The target is a bacterial HTH crp-type domain-containing protein.

Target sequence: MIGNLALLDVYARVARIIRDLAQKQGEPVDGGLLIKERPTQQEIAGLIGTSRETVSRALNDFTRRGLLEMQGKKILVRWGFLQKVEDAA

Starting antibody Fv, numbered sequentially along each chain: VH: QVQLQESGPGLVKPSETLSLTCTVSGGSVSRRYWSWIRQPPGKGLEWIGYITRHGITSYNPSLKSRVTISVDTAKNQFSLNLNSVTAADTAVYYCARHSGYDPKTKRWLDSLDVWGQGTPVTVSS VL: DIVMTQSPLSLPVTPGEPASMSCRSSQSLLYGKGNNFLDWYLQKPGQSPQLLIYLASNRASGVSDRFSGSGSGTNFTLKISRVEAEDVGVYYCMQTFFTPLTFGPGTKVDIK

No binding measurements enter this document; all structures and effects are predicted.

## Design 1

The first design combines heavy-chain W108Y and D110A with light-chain F97M. W108 packs against target P28, V29 and D30, and F97 against target W79, G80 and Q83. D110 forms a salt bridge with target R78 but lies near target D30, a like charge. As a result of these substitutions, much affinity is predicted to be gained, and this design becomes the reference, the best so far and the basis for further substitutions.

Y108 retains P28 and V29, M97 keeps the phenylalanine's contacts, and A110 only grazes D30. Relief of charge repulsion may outweigh the lost salt bridge, although this design separates none of the effects.

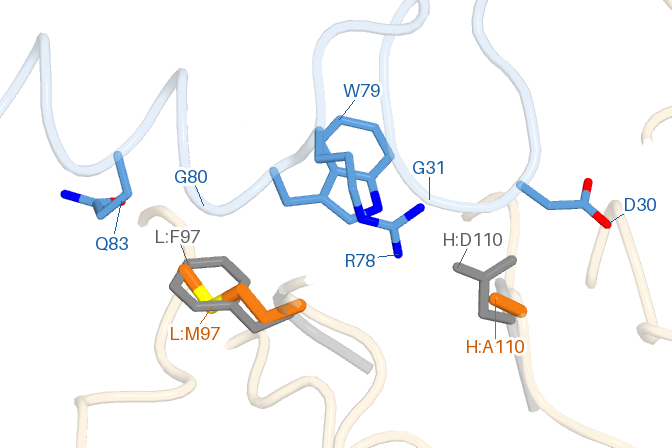
Light-chain F97M and heavy-chain D110A near target D30, R78, W79 and Q83, with old side chains gray, new ones orange and target residues blue. These views use one predicted model apiece and draw its polar contacts as dashes; the discussion ignores those that don't recur across predictions.

## Design 2

Heavy-chain R53Y and A110Y accompany light-chain G32Q. R53 forms salt bridges with target E27 and D30, A110 grazes D30, and the G32 backbone hydrogen-bonds to target Q83. The substitutions severely compromise predicted affinity. No reliable pose emerges; lost charge pairing and crowding are both possible causes.

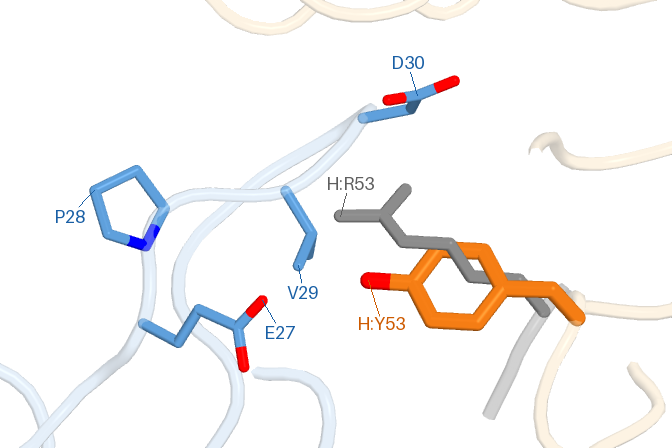
Heavy-chain R53Y, laid onto the reference pose, near target E27 and D30.

## Design 3

Heavy-chain Y108L replaces the ring lying against target P28 and V29. The prediction is a far worse binder, with no dependable placement. Branched leucine may reach this surface poorly.

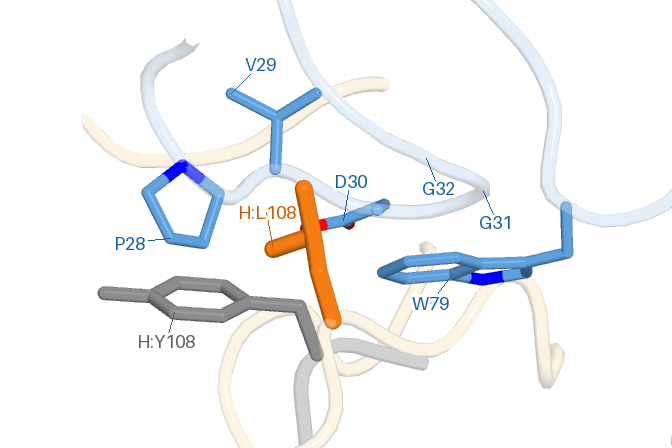
Heavy-chain Y108L, laid onto the reference pose, near target P28 and V29.

## Design 4

Heavy-chain Y50W joins light-chain L30A and Y31F. Y50 hydrogen-bonds to target E69 and R78, L30 brushes target Q83, and Y31 packs against target W79, L82 and Q83. Introducing them is expected to lower binding sharply. The pose becomes uncertain, possibly through loss of the Y50 hydroxyl, though any of the substitutions could be responsible.

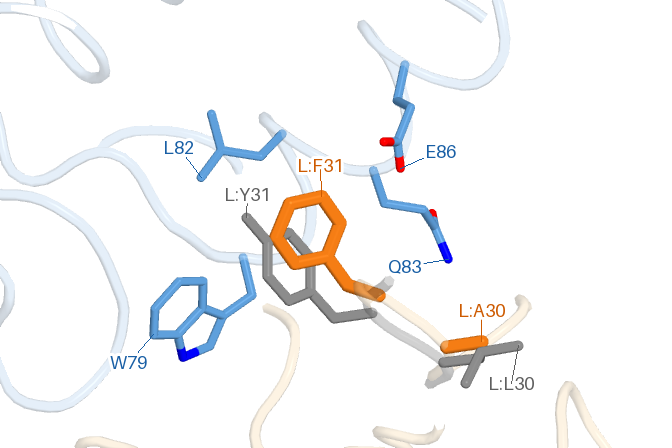
Light-chain Y31F and L30A near target W79, L82 and Q83.

## Design 5

Heavy-chain L109E alters a residue in marginal contact with target D30. As a result, predicted affinity is lost. The contact stays marginal, but another acid near D30 may be repelled.

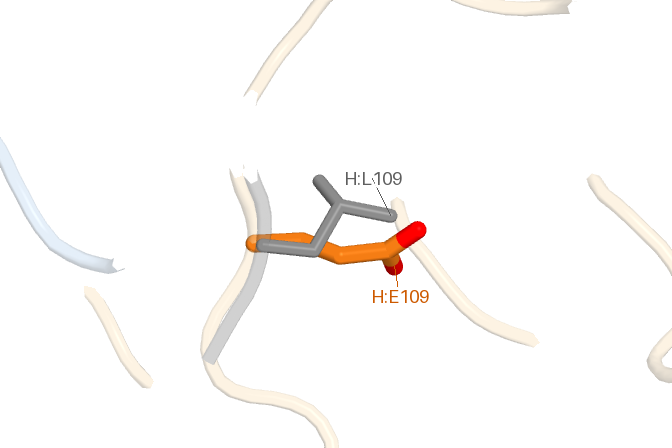
Heavy-chain L109E, with no target residue close enough to be drawn.

## Design 6

Light-chain T96S trims a residue whose backbone hydrogen-bonds to target R78. The substitution spares predicted affinity, and the reference stands. The bond persists, presumably because it does not need the threonine methyl.

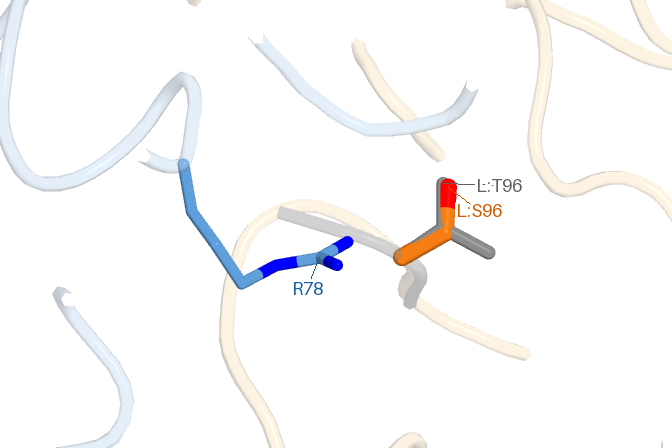
Light-chain T96S near target R78.

## Design 7

Light-chain M97F restores the starting residue where methionine packs against target W79, G80 and Q83. The modelled result is a much worse binder, without a trustworthy pose. Methionine therefore matters in this background, perhaps because its flexible chain fits the target helix better than a rigid ring.

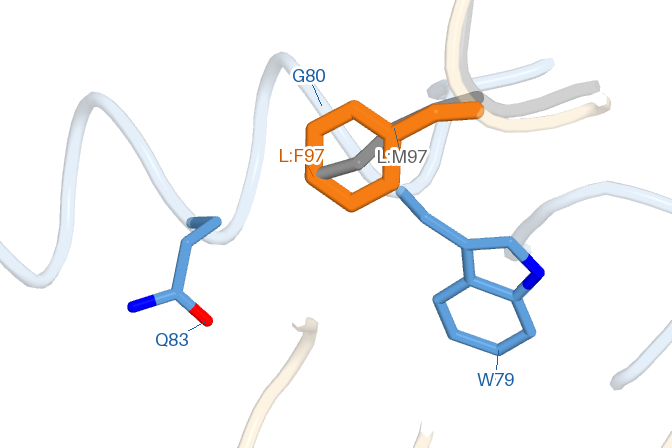
Light-chain M97F near target W79, G80 and Q83.

## Design 8

Heavy-chain H54W enlarges a residue that contacts target L34 and hydrogen-bonds through its backbone to target K74. Introducing it is predicted to lower binding. W54 packs against target V29, L34 and K74, but the backbone bond disappears, as does the salt bridge from heavy-chain R53 to target D30. The larger ring may displace the loop.

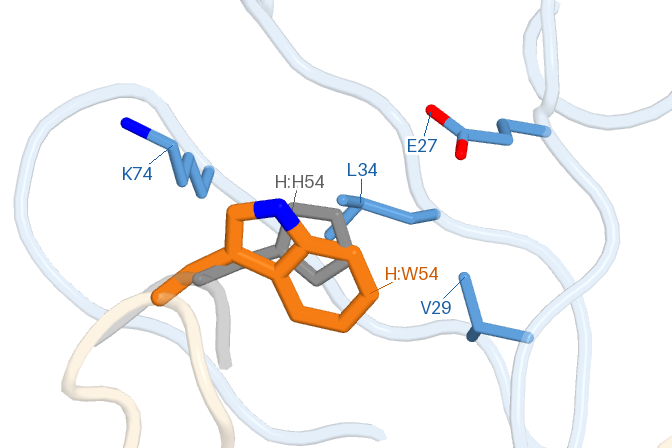
Heavy-chain H54W near target V29, L34 and K74.

## Design 9

Heavy-chain I56W changes a residue resting on target E69 and K74. With this substitution, computed affinity is lost. W56 spreads onto target L34, M70, Q71 and I75, while heavy-chain Y50, R53 and H54 lose contacts. The added packing apparently comes at its neighbors' expense.

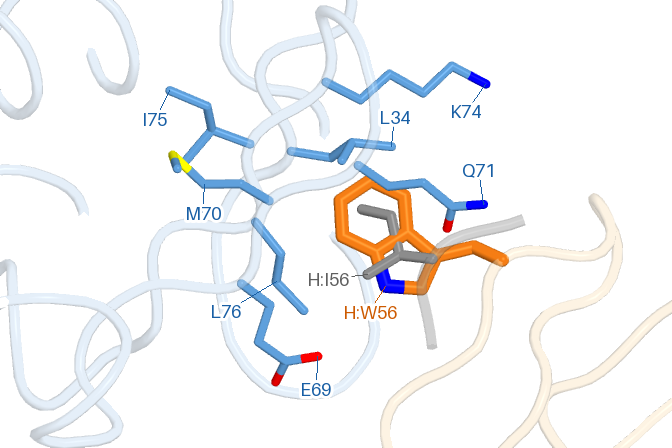
Heavy-chain I56W near target L34, E69, Q71 and K74.

## Design 10

Heavy-chain I56K places a charge at the same site, against target E69 and K74. It heavily compromises predicted affinity, leaving no credible pose. Lysine could pair with E69, but might also be repelled by K74. Together with I56W, this suggests a preference for a compact hydrophobic residue.

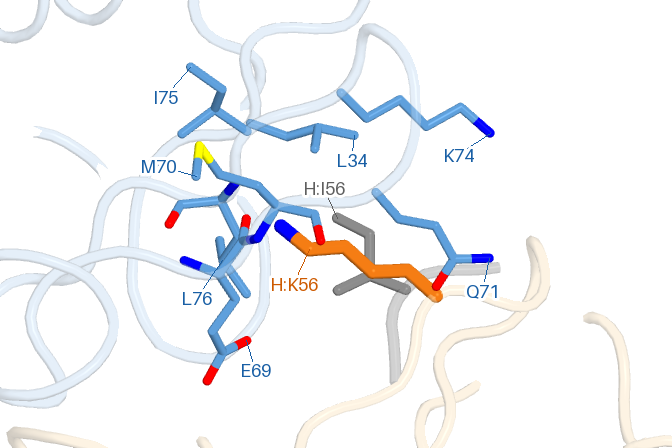
Heavy-chain I56K, laid onto the reference pose, near target E69 and K74.

## Design 11

Heavy-chain S58H replaces a serine that hydrogen-bonds to target E69. A worse binder is predicted. Histidine still touches E69 but loses the bond, probably because it cannot match the short hydroxyl's geometry.

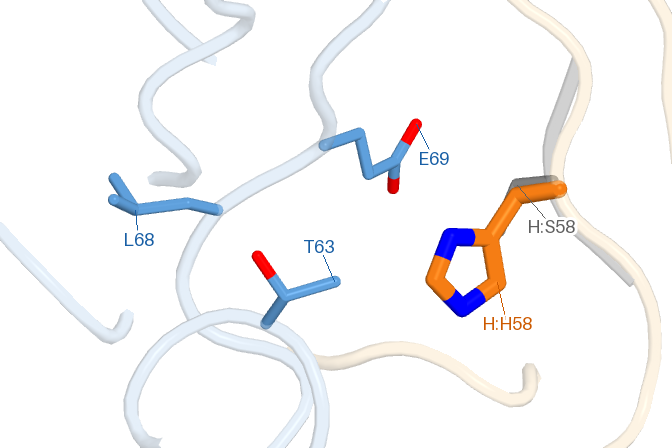
Heavy-chain S58H near target E69.

## Design 12

Heavy-chain Y33S removes a ring packed against target V29 and D30. Introducing it is expected to raise binding, and this design becomes the reference.

S33 hydrogen-bonds to D30. Heavy-chain H54 and T57 gain hydrogen bonds to target E27 and Q71, respectively, while heavy-chain R53 loses its salt bridge with D30. A small polar residue appears to suit the carboxylate and may let the adjacent loop settle.

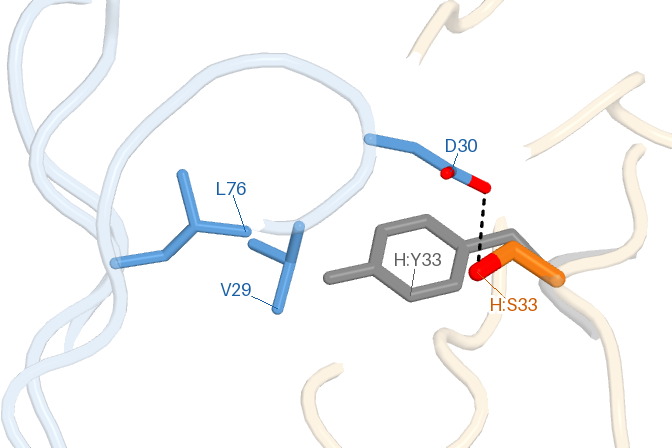
Heavy-chain Y33S near target V29 and D30.

## Design 13

Light-chain T99K replaces a residue that hydrogen-bonds to target E69, packs against target R78 and shares a backbone bond with target G66. As a result, predicted affinity is neither gained nor lost, and the reference stands. K99 keeps the backbone bond and packs against G66 and E69, which may offset the lost side-chain interactions.

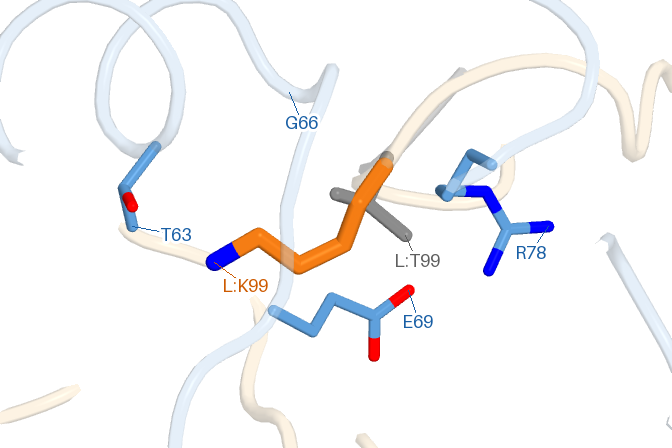
Light-chain T99K near target G66, E69 and R78.

## Design 14

Heavy-chain T57I alters a residue that hydrogen-bonds to target Q71 through both backbone and side chain. The substitution boosts predicted affinity, giving a new reference.

Only the backbone bond remains. Heavy-chain I56 gains packing against target L76, while light-chain T99 loses its hydrogen bond to target E69. The contacts do not clearly explain the gain, though isoleucine may position its neighbor better.

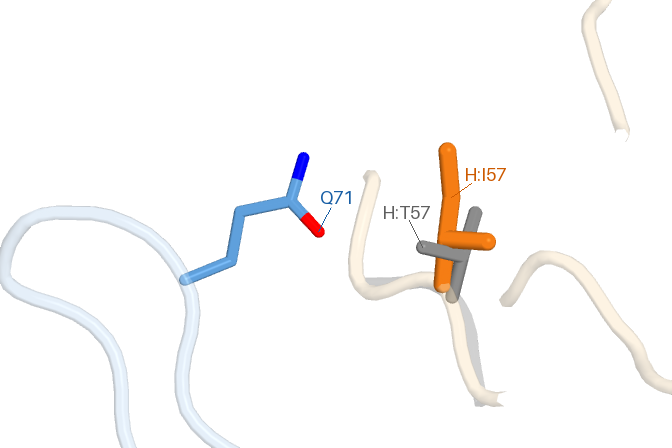
Heavy-chain T57I near target Q71.

## Design 15

Heavy-chain Y108R revisits the tyrosine on target P28 and V29. The prediction is essentially no change in binding, so tyrosine stays. R108 packs against V29 only. Since leucine fared far worse in an earlier reference, reach or a flat polar end may matter more than aromaticity.

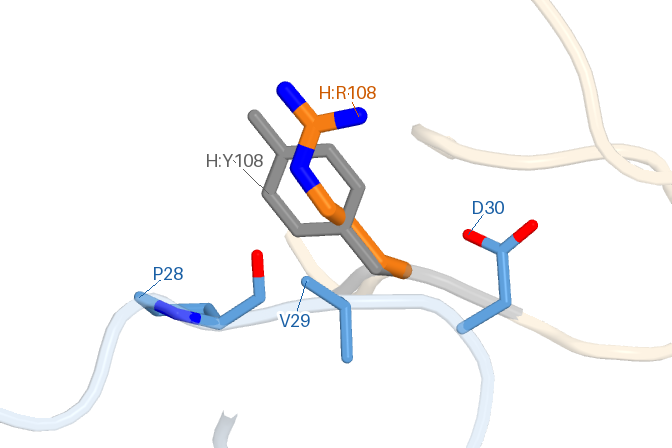
Heavy-chain Y108R near target P28 and V29.

## Design 16

Heavy-chain S33W and R107M accompany light-chain Y31L. S33 hydrogen-bonds to target D30, R107 skims target W79, and Y31 packs against target W79, L82 and Q83. Introducing them is predicted to lower binding.

W33 trades the hydrogen bond for packing against target V29, D30, G31 and L76. M107 packs against W79, and L31 retains the tyrosine's partners. Renewed bulk at position 33 is a plausible cause, but is not tested alone.

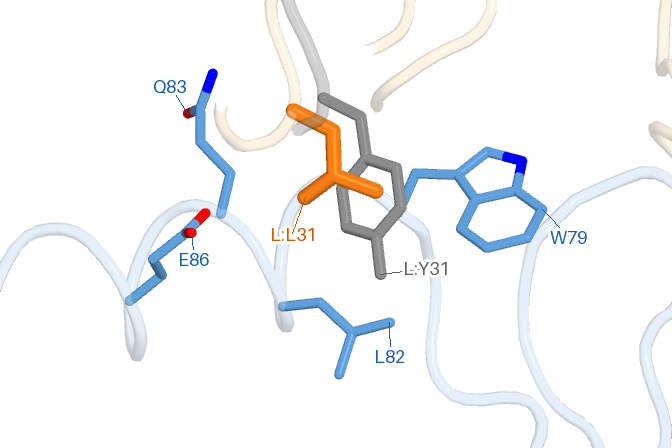
Light-chain Y31L near target W79, L82 and Q83.

## Design 17

Light-chain M97L replaces the methionine against target W79, G80 and Q83. As a result, modelled affinity is lost. Leucine gives up the Q83 contact and a backbone hydrogen bond with G80, and heavy-chain S58 loses its bond to target E69. Like M97F, this points to a need for an unbranched, flexible chain.

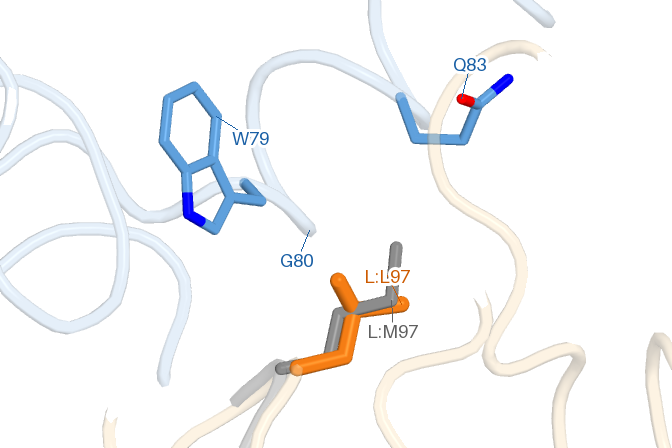
Light-chain M97L near target W79, G80 and Q83.

## Design 18

Light-chain L30M changes a residue at the edge of target Q83. The substitution leaves predicted affinity about the same and is not retained. M30 gains a backbone hydrogen bond to Q83, which seems to add little.

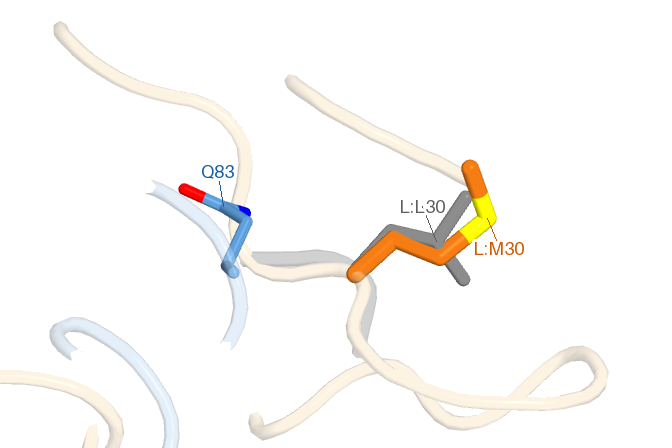
Light-chain L30M near target Q83.

## Final design

Design 14 is the best overall, carrying heavy-chain Y33S, T57I, W108Y and D110A and light-chain F97M. Its interface is modelled with confidence, and it is predicted to bind far better than the starting antibody.

Final sequence: VH: QVQLQESGPGLVKPSETLSLTCTVSGGSVSRRSWSWIRQPPGKGLEWIGYITRHGIISYNPSLKSRVTISVDTAKNQFSLNLNSVTAADTAVYYCARHSGYDPKTKRYLASLDVWGQGTPVTVSS VL: DIVMTQSPLSLPVTPGEPASMSCRSSQSLLYGKGNNFLDWYLQKPGQSPQLLIYLASNRASGVSDRFSGSGSGTNFTLKISRVEAEDVGVYYCMQTMFTPLTFGPGTKVDIK

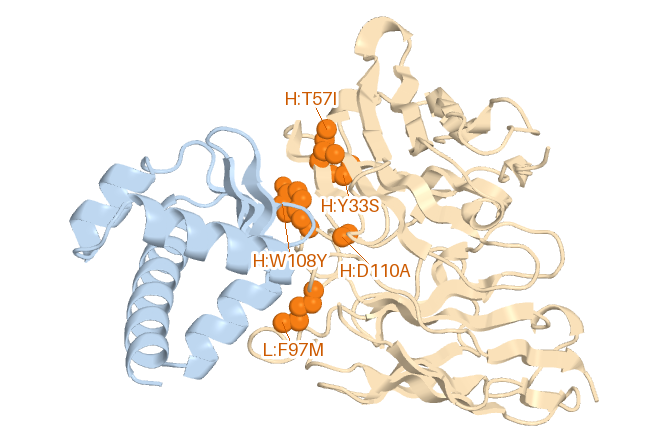
The final complex, with the target pale blue, the binder pale orange and side chains that differ from the start as orange spheres.

## What the target favors

Around target E27 to D30, the predictions favor a small hydrogen-bonding residue at heavy-chain 33, tyrosine or arginine at 108, and no acid at 109 or, less certainly, 110. Heavy-chain R53 and H54 supply polar partners for E27.

Along target E69 to R78, they favor a hydroxyl at heavy-chain 58 and isoleucine at 56 and 57. Heavy-chain Y50 bridges E69 and R78, although its importance is not isolated.

Against the target helix containing W79 to K84, they favor flexible methionine at light-chain 97, with the aromatic light-chain Y31, F37 and F98 packing alongside. Light-chain 30, 96 and 99, which form backbone bonds, tolerate the substitutions tested singly.

The predictions disfavor tryptophan at heavy-chain 54 or 56, lysine at 56, histidine at 58 and leucine at 108, as well as phenylalanine or leucine at light-chain 97. Extra bulk tends not to pay when it disturbs neighboring polar contacts.